The target is small ribosomal subunit protein eS6 from Nitrososphaerota, or possibly one domain of it.

Target sequence: MPAFQLVLSDPKTRKAVKLEVKDPKSSFLLGLKVGDVVDASPLGINCKFQVTGGSDRAGFPMRADVKGTGKKRAILTYGVGFRPADRSVRKRKLVRGNTITEEIYQVNAKLVEGELPASAPAEGGSPEGKGKDKK

The starting design, a helical minibinder of 76 residues: DEFERIVMIAAGNLRRIALNLKKEGLSKSEAVRRLLYIMRKRYNALMEMAKSERERRMVRESRRKNERRFVRLILQ

Backbone model:
């Protein structure tokens, strides 16, 4: 039975919560893609969020630009997520598709409307402090 | 009223899911099988949430309509 770790962040307050979404409610996440905006009412949460990513149990991150549900071999060129020193270098790599399946372990999302639920675990509320990068 | 909204929300992205399955390199039978699996899990969840016979009928009717529509969409 699928169970997802839903990491829902609020960019306005810079807080996040981690929620375990178990069967049967986990079915409302199946088939969603990176970039989808979802009303969370079926999950019992009064908010809307946008799926920003996720990872499977093996740790492969989902890529928005890879269609489908499984791992696929893709030739990566210089650009997003692949910056070899020699720009002519290309690599065929396994990447995870953009669609949530039973094999996904963690789903990352950002709040679009509403407020974060009153989560119990304070441990998951700390954001990474790397926002000073640049530009 | 509120439950009807939840049913509509849960069903609202099934068309998009069906179209995405159609556009992946899956056979039509595999795409249909995957769609029906997702729909079964969602509608079972909605049936567990239903509190009255009217709400249960609503879920069953939504499932029947959307299975016909979105299976046809995959098969063309």
């Amino acid at each position: 039975m699928p169970a997802f770790q839903l990491v829902l962040s609020d960019p306005k307050t810079r807080k996040a919560v981690k929620l375990e979404v178990k069967d049967p409610k986990s079915s409302f996440l199946l088939g969603l893609k990176v970039g989808d905006v979802v009303d969370a009412s079926p999950l019992g949460i009064n908010c809307k969020f946008q799926v920003t990513g996720g990872s499977d149990r093996a740790g492969f991150p989902m890529r928005a630009d890879v269609k489908g549900t499984g791992k696929k071999r893709a030739i990566l060129t210089y650009g997003v997520g692949f910056r070899p020193a020699d720009r002519s270098v290309r690599k065929r790599k396994l990447v995870r598709g953009n669609t949530i399946t039973e094999e996904i372990y963690q789903v990352n999302a950002k709040l679009v409307e509403g407020e974060l639920p009153a989560s119990a675990p304070a441990e998951g509320g700390s954001p990474e402090g790397k926002g000073k990068d640049k530009k | 009223d509120e439950f009807e909204r939840i049913v509509m929300i849960a069903a609202g992205n099934l068309r998009r899911i069906a179209l995405n399955l159609k556009k992946e390199g899956l056979s039509k039978s595999e795409a249909v099988r995957r769609l029906l699996y997702i729909m079964r899990k969602r509608y079972n969840a909605l049936m567990e949430m239903a509190k009255s016979e009217r709400e249960r009928r609503m879920v069953r009717e939504s499932r029947r309509k959307n299975e016909r529509r979105f299976v046809r969409l995959i098969l063309q």

The site on the target runs from a helical stretch containing P24, S27 and F28, through a loop at L30 to K33, along a strand bearing D36 and D39, to S41 and P42. Loops around G68 and E102 lie alongside. The binder meets this surface with its first and second helices. All structures and effects described here are model predictions, untested by experiment. Each step makes replacements in the working design, the best binder so far, and is judged against it.

Would D1→S with N13→Q be a gain or a loss for binding to the target? A predicted gain, and both enter the working design. Position 1 has no steady contact either way. On the first helix, N13 only grazes the target's L32, whereas glutamine, one carbon longer, hydrogen bonds to the backbone of target D39. That reach probably helps, even though binder R16 loses its salt bridge to target D36.

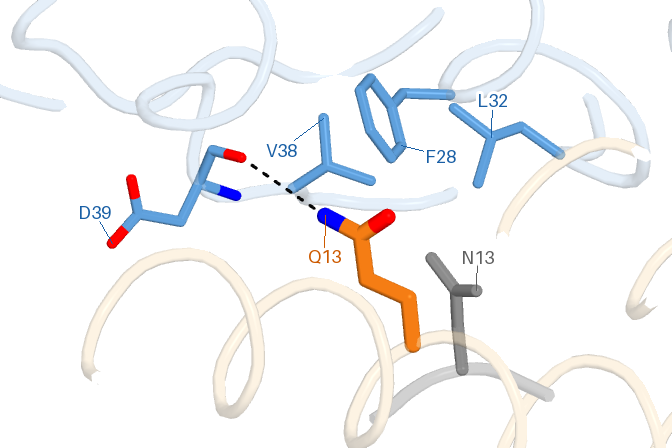
N13→Q near target F28, L32, V38 and D39, with the old side chain gray, the new one orange and target residues blue. Only one of the repeated predictions is pictured each time, with dashes for its possible hydrogen bonds; the text goes by what most predictions agree on, which may be fewer bonds.

What is the verdict on R42→E with L46→I? Predicted to be strongly detrimental, with no reliable bound arrangement found. On the second helix, R42 hydrogen bonds to the backbone of target F28 and L30, and both it and L46 lie against F28. Glutamate cannot donate such bonds, a plausible cause, though the branched isoleucine may share the blame.

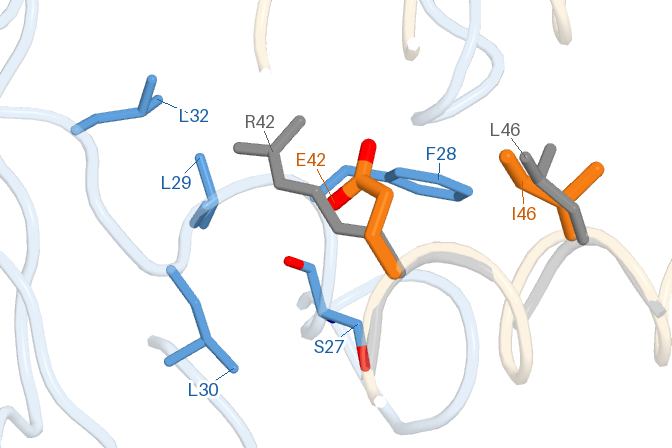
R42→E and L46→I laid onto the earlier pose, beside target S27, F28, L30 and L32.

Gain, loss or no change from I9→V with E24→Q? A computed gain, so both are kept. The smaller valine rests on target D39 and P42 just as isoleucine does. Binder E24 hardly reaches the target, but glutamine settles against target G68 and hydrogen bonds to T99. The neutral amide may suit those loops better, although neither replacement is tried alone.

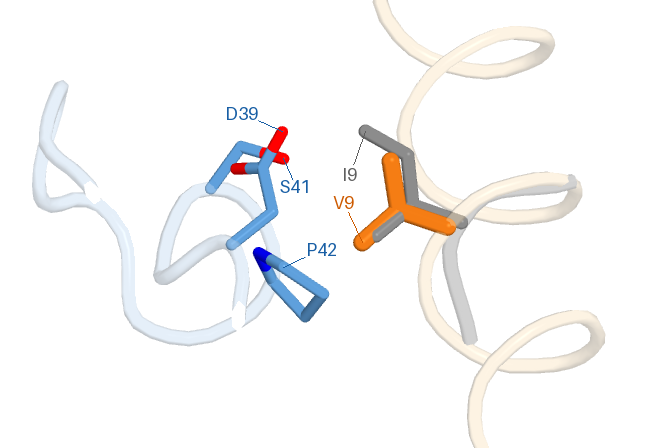
I9→V beside target D39, S41 and P42.

Would Q13→N with E67→K help or hurt binding? It hurts in the prediction, and the pair is dropped. Binder position 67, on the third helix, has no steady contact before or after. Asparagine at 13 touches target V38 but gives up the bond to the D39 backbone. Binder K41 gains a salt bridge to target D23, yet the loss still suggests that glutamine's length matters.

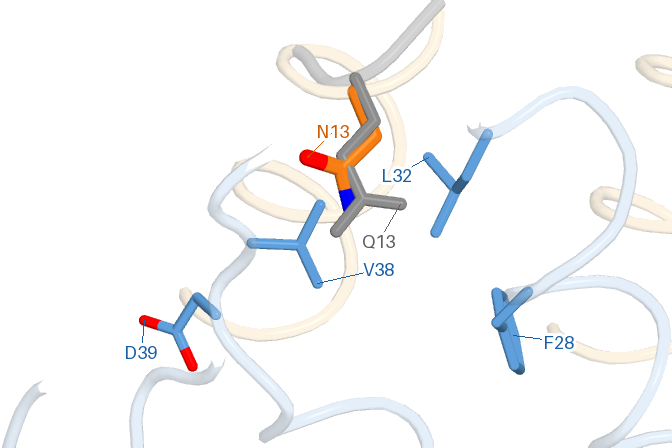
Q13→N among target F28, L32, V38 and D39.

And the verdict on Y37→R with R42→L? Highly detrimental, by the model's account. Either residue at binder position 37 merely brushes target E102, so no salt bridge appears. Leucine at 42 still touches target F28, but its hydrocarbon side chain cannot hydrogen bond to the F28 and L30 backbone. Those missing bonds are the likelier cause.

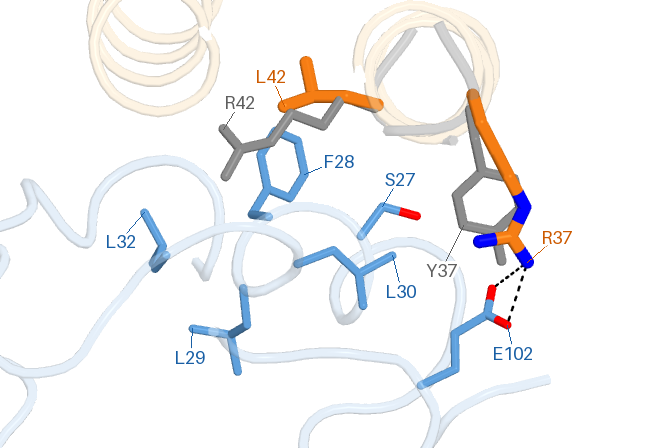
R42→L and Y37→R with target S27, F28, L30, L32 and E102.

Gain, loss or no change from V9→I with A45→Q? A large predicted loss, leaving no trustworthy pose to inspect. Isoleucine has already served at position 9, against target D39 and P42, so suspicion falls on 45. Alanine there, on the second helix, sits against target P24 and F28, perhaps too closely to admit a glutamine.

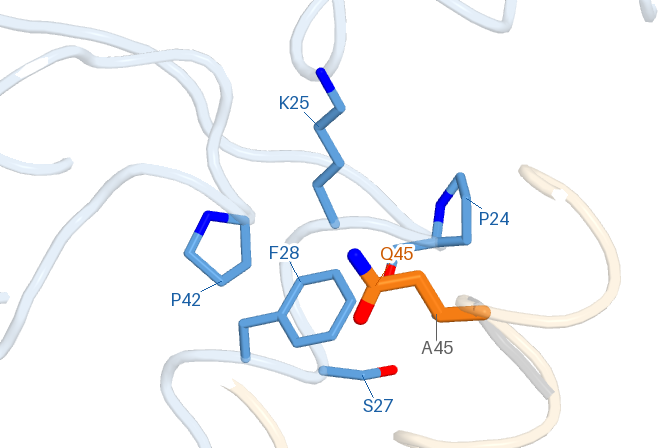
A45→Q laid onto the earlier pose, near target P24, K25, S27, F28 and P42.

Would R16→H with A45→I be a gain or a loss? A heavy loss is expected. Histidine keeps arginine's contact with target D36 and adds a hydrogen bond to it. Isoleucine at 45 touches target P24 but no longer F28, and binder A10 loses F28 too. Extra bulk at 45 seems to pry the binder away from that ring.

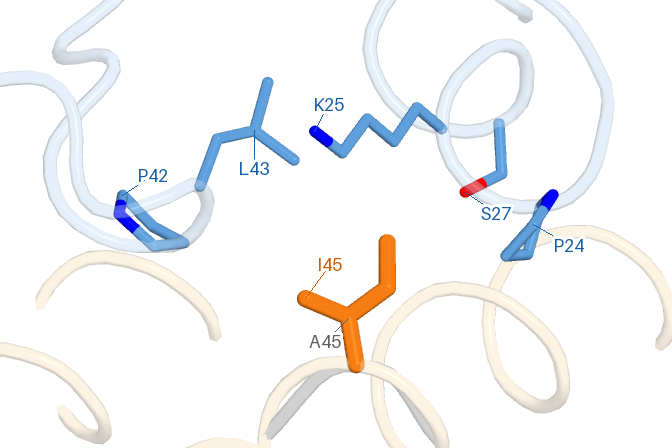
A45→I near target P24, K25, S27, P42 and L43, with the old binder laid onto the new pose.

What verdict for V9→I with E48→Q? Neutral in the prediction, so the working design stands. Isoleucine covers target D39 and P42 as valine does. Glutamine at 48 removes a negative charge near target D23 and leans on P24, while binder Q13 loses its backbone bond to D39. These effects may cancel. The harmless showing of isoleucine also strengthens the case against A45→Q.

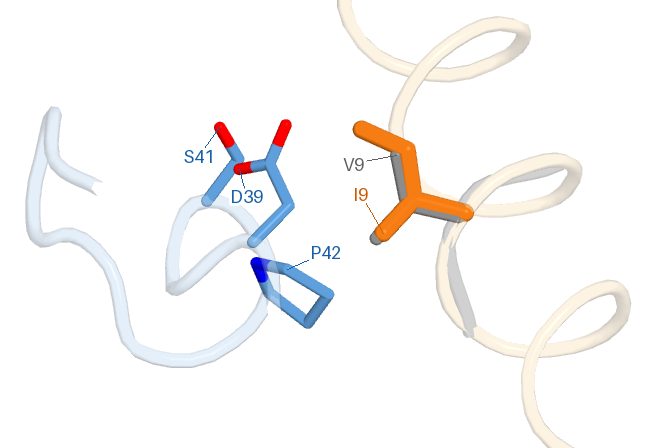
V9→I beside target D39, S41 and P42.

Gain, loss or no change from V9→W with I38→M? A steep computed loss. Binder position 38 stays only loosely in touch with target L30 and G31. Tryptophan spreads beyond target D39 and P42 onto F28 and V38, but binder Q13 changes partners and Q24 loses its bond to target T99. The large ring probably disturbs the fit despite covering more surface.

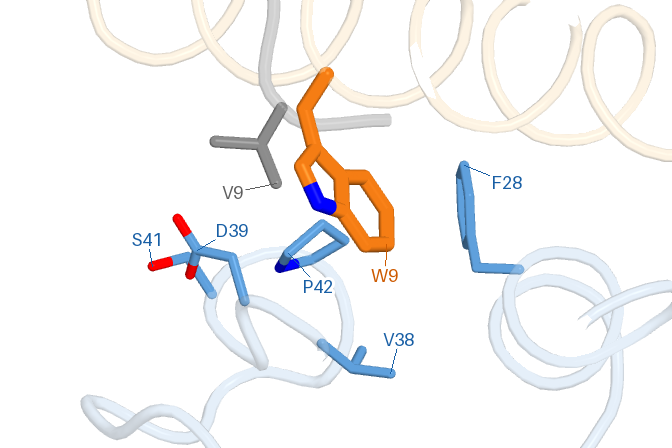
V9→W among target F28, V38, D39, S41 and P42.

Would I6→F with V9→A strengthen or weaken binding? The model has it weakening sharply. Phenylalanine adds target S41 to isoleucine's contact with P42, and alanine still reaches D39 and P42. Binder K41 loses a backbone hydrogen bond to target S27. A rigid ring may fit poorly at 6, but the contacts do not explain so large a drop.

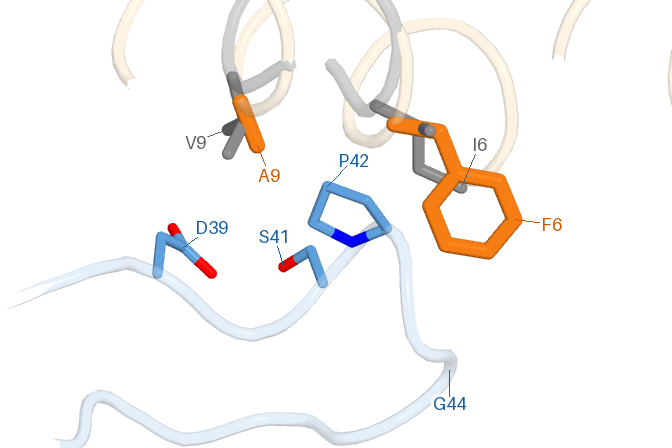
V9→A and I6→F beside target D39, S41, P42 and G44.

The verdict on R34→Q with L46→Y? Predicted to be very detrimental. Neutral glutamine forfeits the salt bridge from binder R34 to target E102 and only skims T69. Tyrosine lies on target F28 as leucine does, but binder A45 loses its contact with that ring. Lost charge pairing, crowding at F28, or both could be responsible.

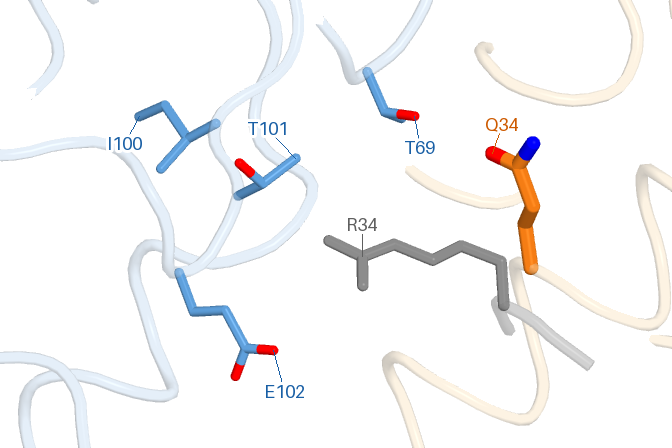
R34→Q near target T69, I100, T101 and E102.

Gain, loss or no change from R16→N with R42→Y? A predicted gain, and both join the working design. Asparagine hydrogen bonds to target D36, where arginine only rests against it. Tyrosine preserves the bonds to the backbone of target F28 and L30, and extends the packing from S27 and F28 to L30. A ring tipped with a hydroxyl seems well suited to this partly greasy spot, though the credit cannot be divided. Meanwhile binder Q13 moves its bond to the F28 backbone and packs against L32, and Q24 lets go of T99.

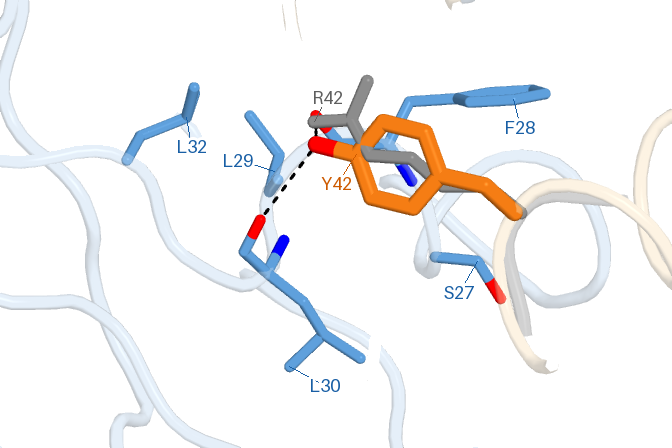
R42→Y among target S27, F28, L29, L30 and L32.

Would A10→Y with Y42→V be a gain or a loss? A large loss, as modelled. Tyrosine at 10 adds target P42 to alanine's contact with F28. Valine at binder position 42 reaches only S27, surrendering the packing and backbone bonds at target F28 and L30. It is probably too short and nonpolar for the job, though the new bulk at 10 may also cost something.

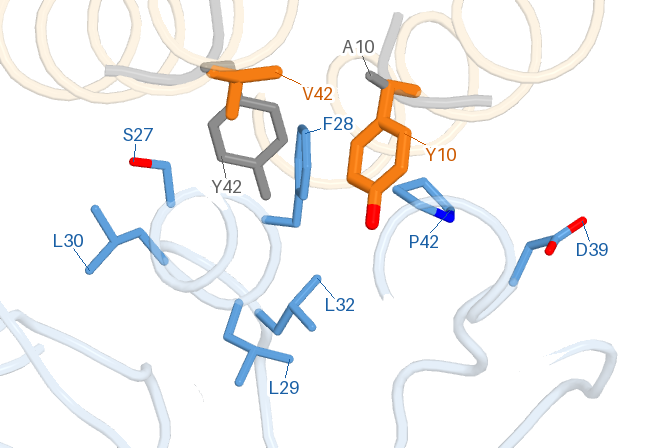
Y42→V and A10→Y with target S27, F28, L30, L32, D39 and P42.

What is the verdict on I6→T with V9→A? Computed to be neutral, and neither is kept. Threonine holds on to target P42 while releasing S41, and alanine retains valine's contacts with D39 and P42. Small side chains appear acceptable here. That points to phenylalanine as the trouble in the earlier I6→F and V9→A step, although the working design has since changed.

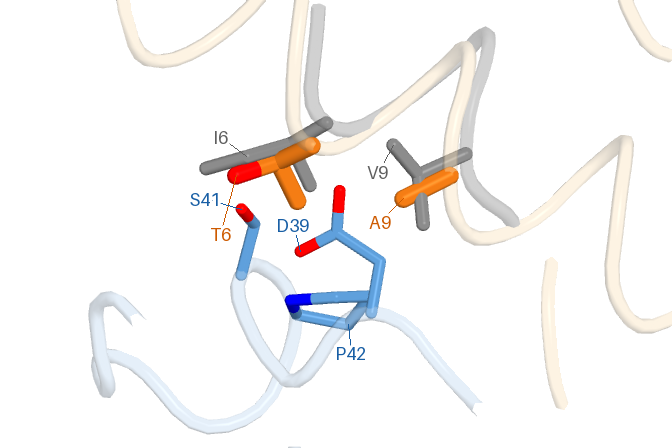
V9→A and I6→T beside target D39, S41 and P42.

Gain, loss or no change from I38→Q with Y42→W? A predicted loss. Glutamine improves on isoleucine's faint contact, lying against target L30 and bonding to the G31 backbone. Tryptophan bonds to the backbone of target S27 and L30, but not F28, and binder A10 and Q13 also lose their hold on F28. The larger ring may offer its hydrogen bond donor in a less suitable position.

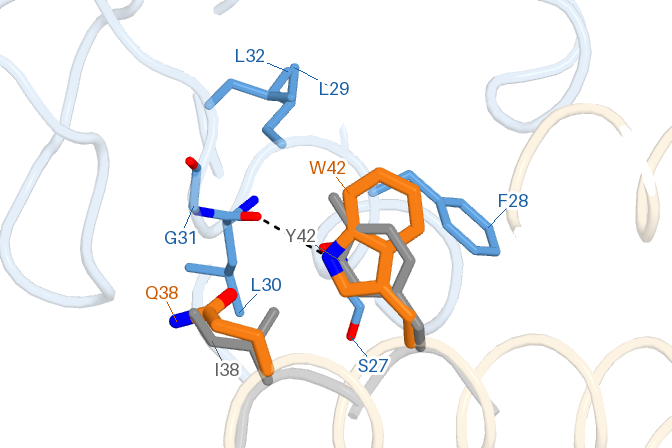
Y42→W and I38→Q along target S27 to L32.

Would I17→H with Y37→S help or hurt? It is expected to hurt badly. Histidine keeps isoleucine's contact with target G31, adds L32 and bonds to the L30 and G31 backbone. Serine, however, loses tyrosine's packing and hydrogen bond with target E102, and binder N16 and N20 lose D36 and K33. Serine may be too short, or histidine may unsettle its neighbors on the first helix.

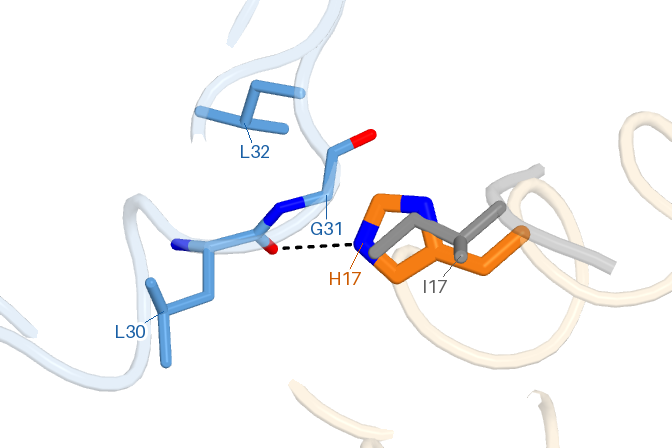
I17→H beside target L30, G31 and L32.

And the verdict on R5→Y with I6→M? Neutral by prediction, leaving the working design as it is. Tyrosine trades the salt bridge with target D39 for a hydrogen bond and packing on D39 and S41. Flexible methionine covers S41 and P42 as isoleucine does. A positive charge at binder position 5 therefore looks dispensable when other contacts replace it.

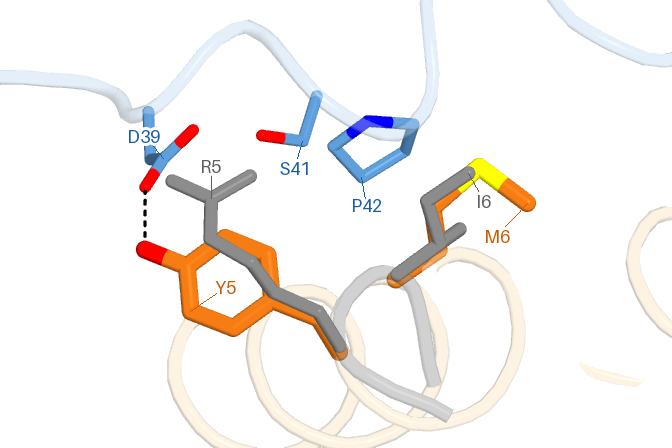
R5→Y and I6→M beside target D39, S41 and P42.

Gain, loss or no change from A10→M with K23→E? No real change is computed, and neither is adopted. Methionine keeps alanine's contact with target F28 and adds P42, while binder I6 slips off S41. Binder position 23 scarcely meets target K67 with either charge, which may explain why the reversal brings no evident benefit.

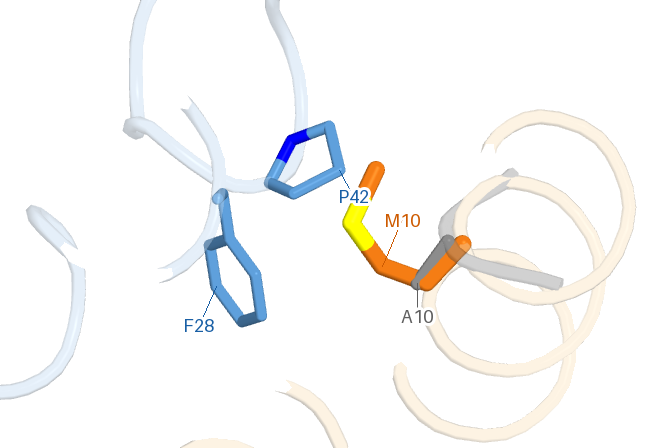
A10→M beside target F28 and P42.

Would Y42→W with A45→L be a gain or a loss? A severe predicted loss, and the binder shifts on the target. Tryptophan touches target F28 and P42 but makes none of tyrosine's backbone bonds. Leucine keeps P24 and exchanges F28 for K25. Binder N16 and Y37 lose their bonds to target D36 and E102. The drop exceeds that of the other step with Y42→W, again suggesting little room at 45.

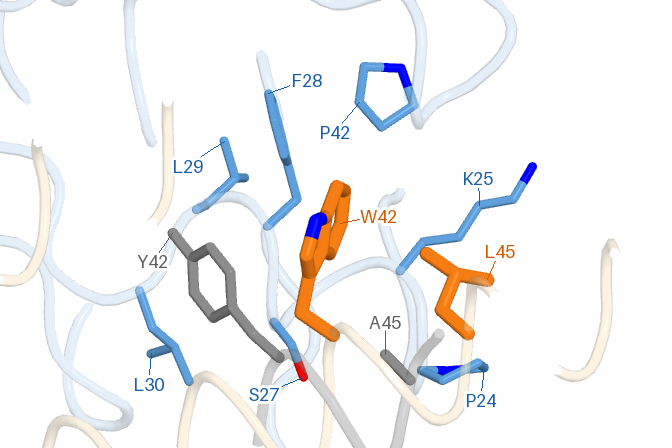
Y42→W and A45→L with target P24, K25, S27, F28, L30 and P42.

The best design overall carries D1→S, I9→V, N13→Q, R16→N, E24→Q and R42→Y. It is predicted to bind far better than the starting design, with a confidently modelled interface.

Final sequence: SEFERIVMVAAGQLRNIALNLKKQGLSKSEAVRRLLYIMRKYYNALMEMAKSERERRMVRESRRKNERRFVRLILQ

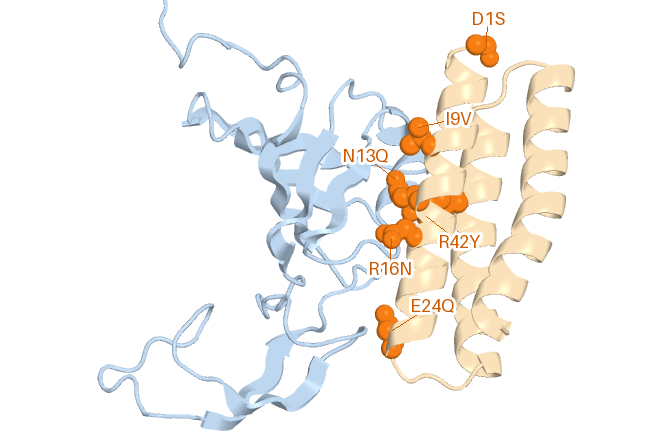
The whole final complex, with the target pale blue, the binder pale orange and side chains that differ from the start as orange spheres.

What does this target want from a binder? The predictions favor a close fit around target F28, supplied by binder A10, Y42, A45, L46 and M49. Binder position 42 does best with a long side chain that both packs and donates hydrogen bonds to the F28 and L30 backbone, as tyrosine and arginine do. Steps placing glutamate, leucine, valine or tryptophan there all lose ground. Position 45 favors alanine, since every larger residue tried comes with a large loss.

Along the first helix, the predictions favor small or medium side chains at 6 and 9 against target P42, avoiding aromatic rings there. They also favor glutamine at 13 to reach the target's backbone, asparagine at 16 facing D36, isoleucine at 17 against G31 and glutamine at 24 beside G68. Arginine or tyrosine at 5 can engage target D39. On the second helix, R34 and Y37 near target E102 look worth retaining. Because replacements come in pairs, these preferences are inferences, but together they favor keeping the fit at F28 over adding bulk for extra contact.